# Side-chain choices in a minibinder for poly [ADP-ribose] polymerase

The target is poly [ADP-ribose] polymerase isoform X10 from Acalyptratae, possibly a single domain of it.

Target sequence: MDIELPYIAEYARTGRATCKGCKSSIPMDNLRIAVMVQSAFHDAKVPNWFHKTCFFKNQRPCSVGDIYNFGNLRFADQKELTDLKIYKEL

Starting binder: SELLEAYEELLDDEVVEYMIRLAIRSRRRNRRFARNLLRAAERSPPARKRRYFRVLRRFLRQMRREGADPEMIREAERAVREMERIIRSQ

Modelled complex:
Amino acid sequence: MDIELPYIAEYARTGRATCKGCKSSIPMDNLRIAVMVQSAFHDAKVPNWFHKTCFFKNQRPCSVGDIYNFGNLRFADQKELTDLKIYKEL
Amino acid sequence: SELLEAYEELLDDEVVEYMIRLAIRSRRRNRRFARNLLRAAERSPPARKRRYFRVLRRFLRQMRREGADPEMIREAERAVREMERIIRSQ
Repeated sequence: MDIELPYIAEYARTGRATCKGCKSSIPMDNLRIAVMVQSAFHDAKVPNWFHKTCFFKNQRPCSVGDIYNFGNLRFADQKELTDLKIYKEL
Repeated sequence: SELLEAYEELLDDEVVEYMIRLAIRSRRRNRRFARNLLRAAERSPPARKRRYFRVLRRFLRQMRREGADPEMIREAERAVREMERIIRSQ
């Protein structure tokens, strides 16, 4: 079942994913955010995972409402992401 | 380029595992996955062909482990043999 939102946030389920921003692995249980992109090899979207900080270097969501699974994150992480000023530049 | 971006999708082991799981659960995705790997490998430099081969073999191994439809397994086996021919011709 395809996700309708452009981004997903979750805590890494393995330590094997590679951050598309910095090219380093994302440790298990770390907060990670994906851009959902069309696969070159079939009709489904695949996650391009980023470390939290690396994500915001490469992407500018309109709000946390663009991030699937946001409401299931730990409260501290929800608050941190909500309070970021990167959604609007001066 | 488009071909380089396709190759880079396969560098993330977790994304490859995810793509394989999706392809096993859908006959349409299964056929497209194998076909698109072969097409991409055909157009790729020899060094990159080996990664497409590794992904295709991993796909076949996973289908056997999960007891996929025998016809799908035979189709994947044919794709592996074709990939071997492509690699030898380069």

All structures and binding outcomes here are computed predictions, and none comes from an experiment.

## The target's Gln38 to Val46 stretch and its surroundings

The predicted outcome of E9Q, M19I and A40L together is a gain in binding over the starting design. The binder's Glu9 hydrogen-bonded to target Ser39 and the Ala40 backbone, whereas Gln9 bonds to the backbones of both Gln38 and Ala40. An amide can donate as well as accept hydrogen bonds, which may suit this exposed backbone. Ile19 keeps methionine's contacts with target Phe41, His42 and Val46 and adds a backbone hydrogen bond to His42. Leu40 rests against Phe41, which alanine only grazed. The credit cannot be divided, and all three mutations enter the baseline, the best design so far.

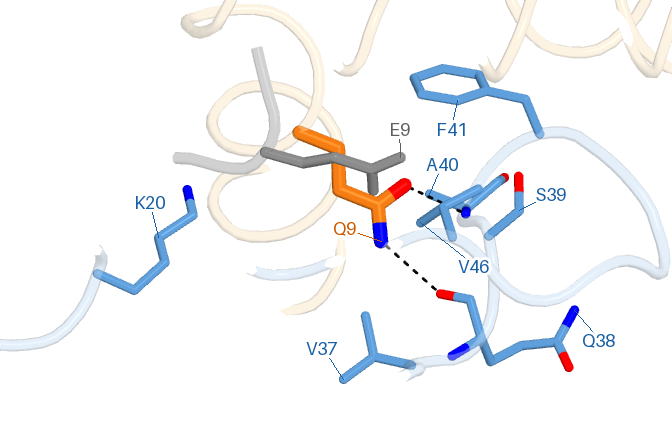
E9Q near target Gln38, Ser39, Ala40 and Phe41, with the old side chain gray, the new one orange and target residues blue. Only one of the repeated predictions is pictured each time, with dashes for its possible hydrogen bonds; the discussion ignores those that don't recur across predictions.

With Q9V, E14Y and R28Y, the binding outlook is strongly negative, and no reliable complex is predicted. Valine cannot make Gln9's side-chain hydrogen bonds. The tyrosines remove the charges that paired binder Glu14 with target Arg32 and binder Arg28 with target Asp43. Any of these losses could matter, and the baseline stands.

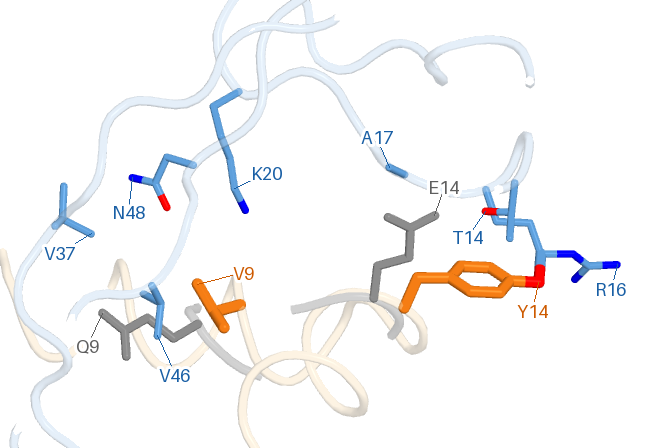
E14Y and Q9V with target Thr14, Arg16, Val37 and Val46.

The A6K and R29Y mutant, set against the baseline, is predicted to be a far weaker binder, with no dependable placement. Binder Ala6 touched target Phe41, where a long, charged lysine may fit poorly. Binder Arg29 lay against target His42 and formed salt bridges with Asp2 and Asp43, which tyrosine cannot reproduce.

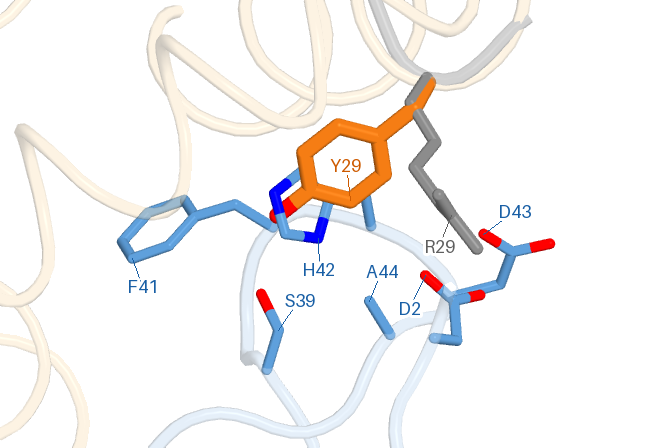
R29Y laid onto the earlier design's pose, near target Asp2, His42 and Asp43.

## Polar contacts of the first two helices

The computed outcome of Q9F with E14D is a large loss of binding, leaving the pose uncertain. Phenylalanine offers no side-chain hydrogen bonds to the target backbone. Aspartate keeps Glu14's charge but is one carbon shorter, so it may struggle to reach target Thr14 and Arg32.

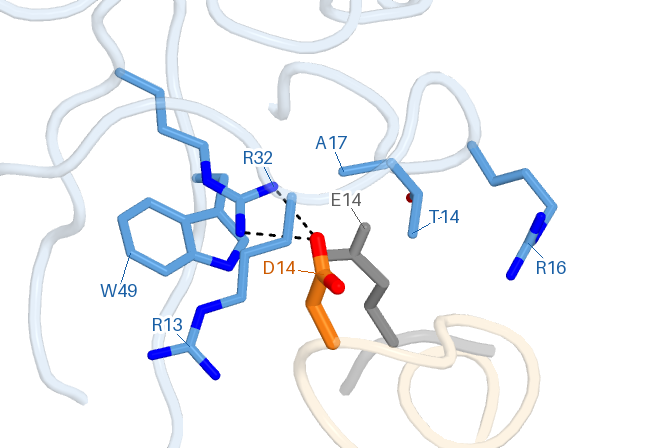
E14D with target Thr14, Arg16, Ala17 and Arg32.

For Q9E with V16I, the predicted outlook is also strongly negative, and the binder finds no convincing position. Restoring glutamate gives up the amide that bonded to the target backbone, while binder Val16 had no stable target contact. Since the starting design formed an interface with Glu9, the contacts do not explain so large a drop.

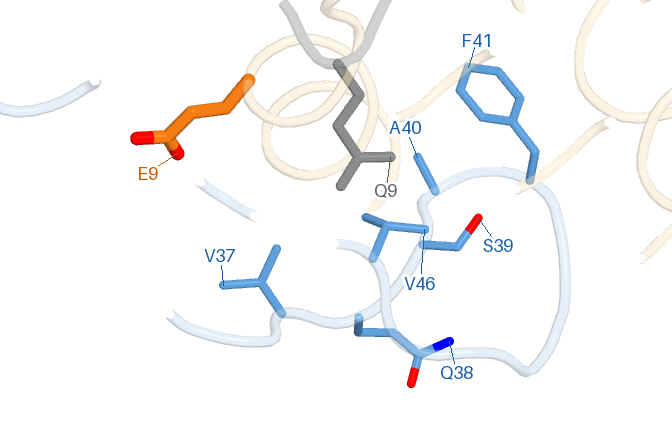
Q9E laid onto the earlier design's pose, beside target Gln38, Ser39 and Ala40.

Compared with the baseline, the A6M and E14Q mutant is expected to bind far more weakly, without a trustworthy pose. Glutamine preserves Glu14's length and could still hydrogen-bond, but it cannot form the salt bridge with target Arg32. Methionine adds bulk beside target Phe41, so either lost charge or crowding could be responsible.

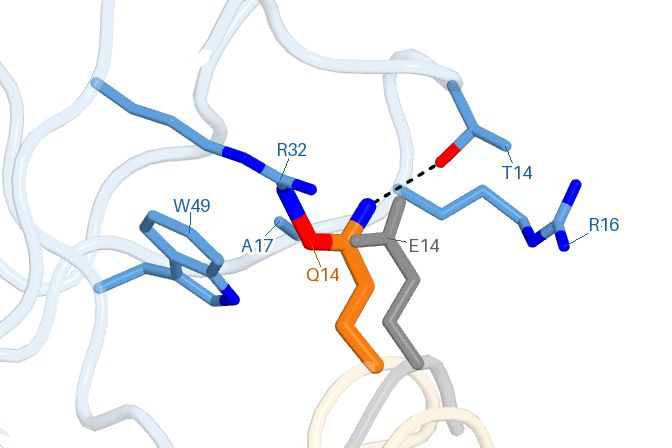
E14Q with target Thr14, Arg16 and Arg32.

## Charged and nonpolar contacts on both sides of the site

The modelled outcome of R29D with F33R is a steep loss of binding and an unresolved complex. Asp29 puts a negative charge where arginine paired with target Asp2 and Asp43. Arg33 replaces an aromatic ring that nestled against target Phe41 and His42. Repulsion and the loss of nonpolar packing are both plausible causes.

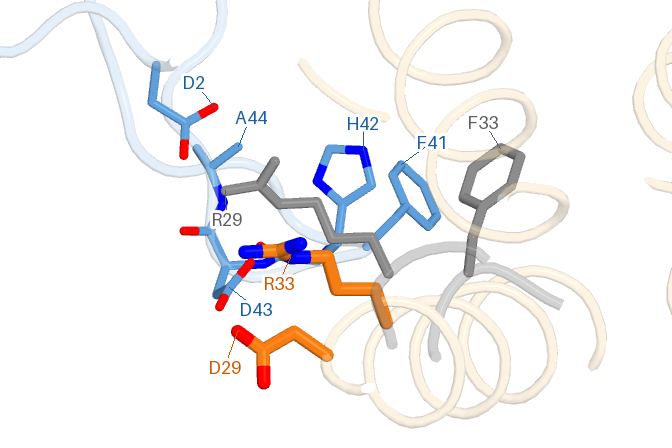
F33R and R29D laid onto the earlier design's pose, near target Asp2, Phe41, His42 and Asp43.

The binding forecast for E14L with R29P is sharply negative, with no credible pose. Leucine can make neither of Glu14's polar links to target Thr14 and Arg32. Proline removes Arg29's salt bridges and, lacking a backbone NH, may also disturb the binder's third helix.

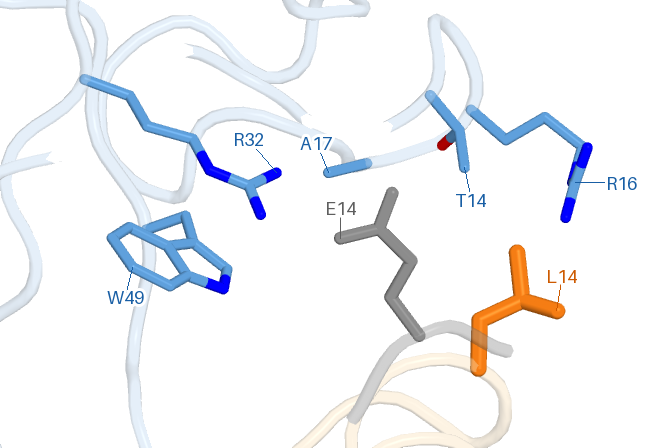
E14L laid onto the earlier design's pose, near target Thr14 and Arg32.

The E14K and Y18D mutant is predicted to bind far less well than the baseline, and its placement is unreliable. Lysine reverses the charge facing target Arg32. Aspartate removes the ring that binder Tyr18 laid across target Val46 and Pro47, offering a small charged group to a nonpolar patch.

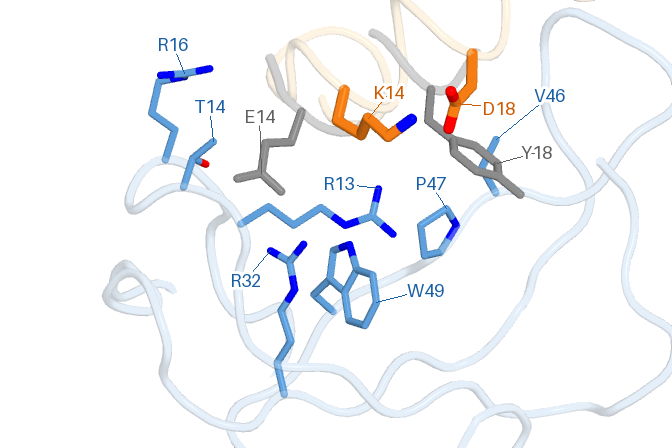
E14K and Y18D with target Arg32, Val46, Pro47 and Trp49.

D12L with I19T brings a large predicted loss of binding, again without a settled pose. Binder Asp12 touched target Ala17 and hydrogen-bonded to the Thr18 backbone, a bond that leucine's side chain cannot make. Threonine is branched like Ile19 but smaller and more polar, so it probably fills the space by target Phe41, His42 and Val46 less well.

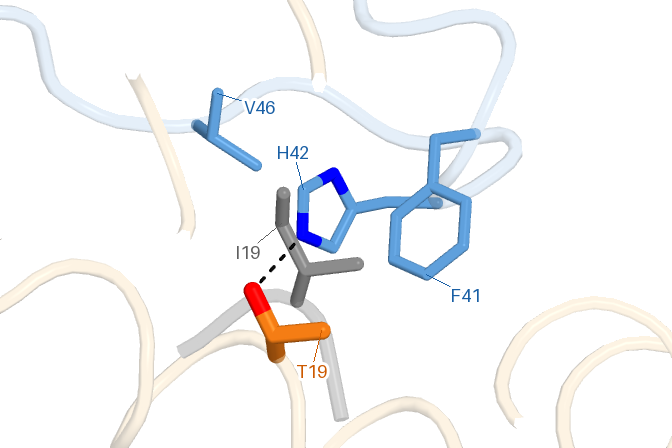
I19T with target Phe41, His42 and Val46.

## The rim of the interface and nearby anchors

For S26D with R32M, the predicted binding outlook is positive. Binder position 26 makes no steady target contact as either residue. The binder's Arg32 only brushed the target loop, whereas Met32 settles against His42 and Asp43. Binder Arg29 also gains contact with target Ala44, while Phe33 loses its contact with His42. Methionine's flexible, nonpolar chain may fit this rim better, though an indirect effect of Asp26 remains possible. Both mutations join the baseline.

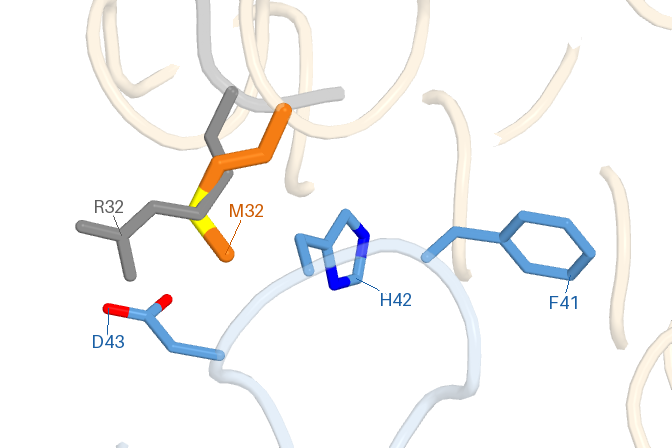
R32M beside target Phe41, His42 and Asp43.

Set against this new baseline, the Q9W and L40I mutant is a far weaker binder in the model, with no reliable pose. Tryptophan puts a bulky ring where Gln9's slim amide bonded to the backbones of target Gln38 and Ala40. Isoleucine branches closer to the backbone than Leu40 and may meet target Phe41 less comfortably.

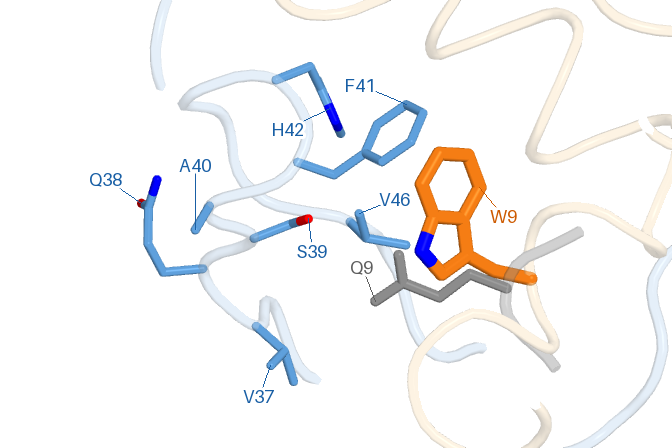
Q9W with target Gln38, Ser39, Ala40 and Phe41.

The predicted outcome of L11G with V15T is a gain in binding. Neither Leu11 nor Gly11 holds a steady contact, and Thr15 only skims target Pro47, as valine did. The shifts occur elsewhere. Binder Asp12 trades its hydrogen bond to the target Thr18 backbone for packing against that residue, Asp13 leans on target Arg16, Phe33 regains His42, and Arg29 leaves Ala44. Glycine at the end of the first helix may let the following loop adjust, but direct contacts do not explain the gain. Both mutations are carried forward.

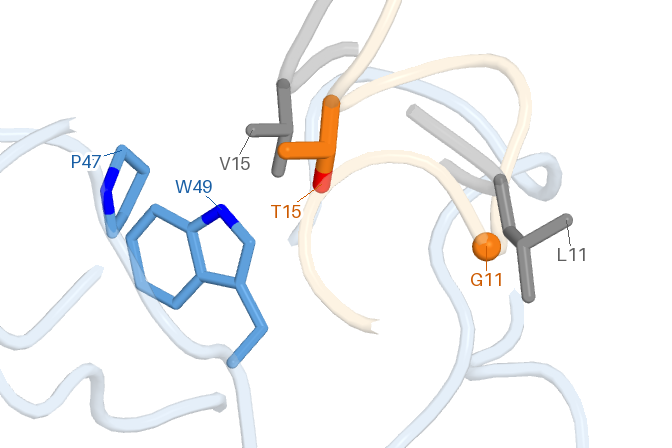
V15T and L11G with target Pro47 and Trp49.

With D12V, E14Q and L37N, the computed outlook is strongly negative, and the complex is poorly defined. In the baseline, binder Asp12 forms a salt bridge with target Lys20, and Glu14 forms one with target Arg32. This mutant removes both charges and also puts a polar amide where Leu37 pressed against target Phe41.

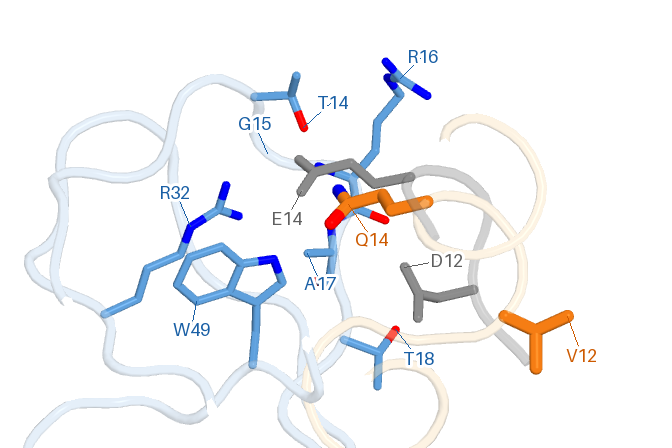
E14Q and D12V laid onto the earlier design's pose, near target Thr14, Ala17, Thr18 and Arg32.

## The pocket around target Phe41 and His42

The A23N and L40Q mutant is predicted to bind more weakly than the baseline. Asn23 reaches target His42, which alanine scarcely touched, and Gln40 still meets Phe41, although with a more polar side chain. However, the binder loses the backbone hydrogen bonds from Ile19 to His42 and from Phe33 to Phe41, along with Arg29's contact with His42. The target loop seems to sit less snugly, and the baseline is kept.

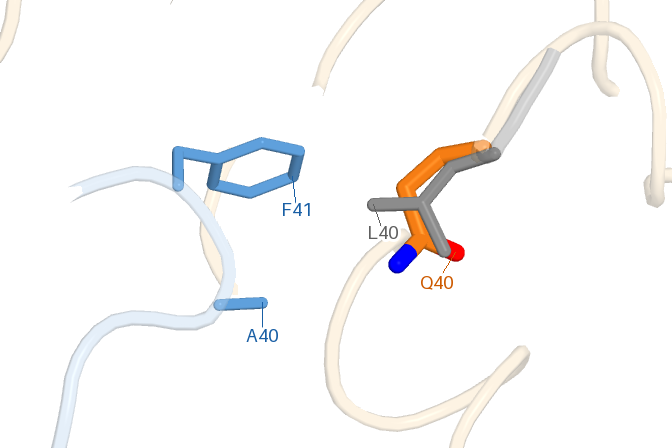
L40Q beside target Ala40 and Phe41.

The modelled outcome of L10F with A23V is a large loss of binding. Phe10 touches target His42 as well as Phe41, while Val23 makes no steady contact. Binder Gln9 now hydrogen-bonds to His42 and gives up its links to Gln38, Ser39 and Ala40. Added bulk may have displaced the loop, and new contacts elsewhere, such as binder Leu22 with target Ala44, do not compensate.

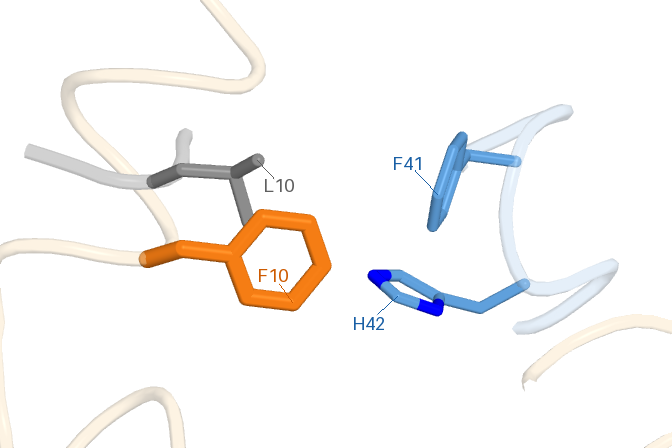
L10F with target Phe41 and His42.

For A23M with F33M, the binding forecast is strongly negative. Met23 gains contact with target His42. Met33 keeps the packing and backbone hydrogen bond with Phe41 but loses His42, and binder Asp13 no longer packs against target Arg16. A flexible chain may support the loop less well than Phe33's flat ring, or position 23 may have little room to spare.

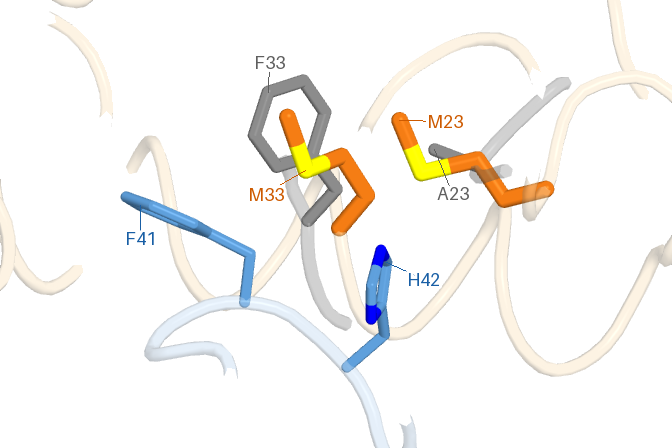
F33M and A23M with target Phe41 and His42.

The R29N and M32I mutant is predicted to bind about as well as the baseline, which stays in place. Asn29 still touches target His42 but has no salt bridge to Asp43. Ile32 only grazes the loop, and Phe33's backbone hydrogen bond to Phe41 disappears. The contacts do not explain why these losses cost so little, but Arg29's salt bridge appears dispensable here.

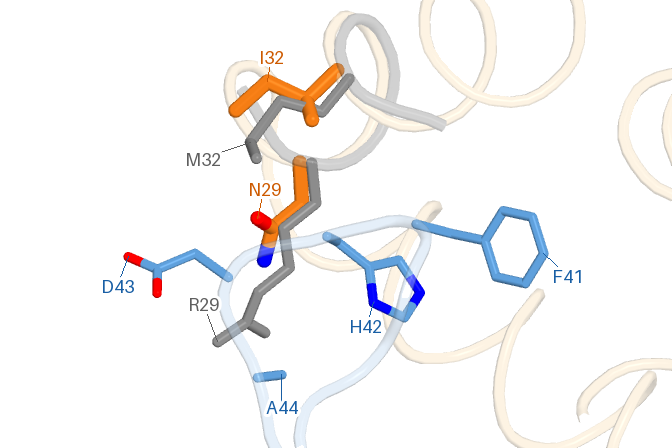
R29N and M32I near target Phe41, His42, Asp43 and Ala44.

## What the target asks of a binder

The best design carries E9Q, L11G, V15T, M19I, S26D, R32M and A40L. It is predicted to bind far better than the starting design, with a confidently modelled interface.

Final binder: SELLEAYEQLGDDETVEYIIRLAIRDRRRNRMFARNLLRLAERSPPARKRRYFRVLRRFLRQMRREGADPEMIREAERAVREMERIIRSQ

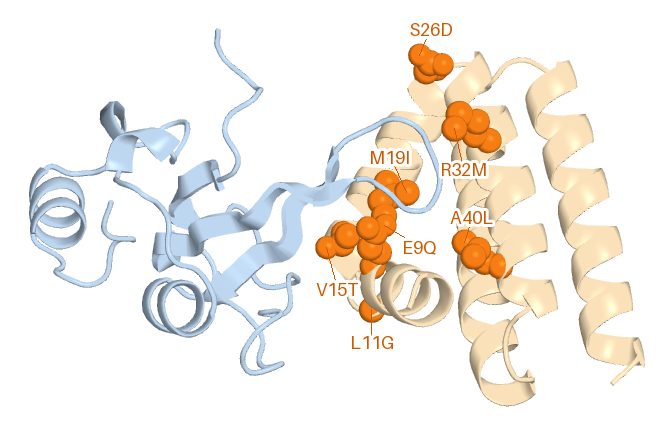
The final complex, with the target pale blue, the binder pale orange and side chains that differ from the start as orange spheres.

Because every mutant combined several changes, the preferences at individual positions are inferences. The predictions favor a largely nonpolar pocket around target Phe41, built from binder Leu10, Ile19, Phe33, Leu37, Leu40 and Tyr52. Beside it, Leu22 and Met32 meet target His42, and Tyr18 covers Val46 and Pro47. Binder Gln9 and Asn36 supply amides that hydrogen-bond to the target backbone.

The predictions also favor complementary charges. Acidic binder residues at 12, 13, 14 and 17 face target Lys20, Arg16 and Arg32, and every mutant that replaced Glu14 fared far worse. Binder Arg28 and Arg29 pair with target Asp43, although positions 29 and 32 tolerate asparagine and isoleucine together.

The modelled results argue against hydrophobic replacements for Gln9, removing the acids at 12 and 14, making the pocket more polar, or enlarging positions 6, 10 and 23. They favor a close fit to the target's Phe41 loop that preserves the hydrogen bonds to its backbone.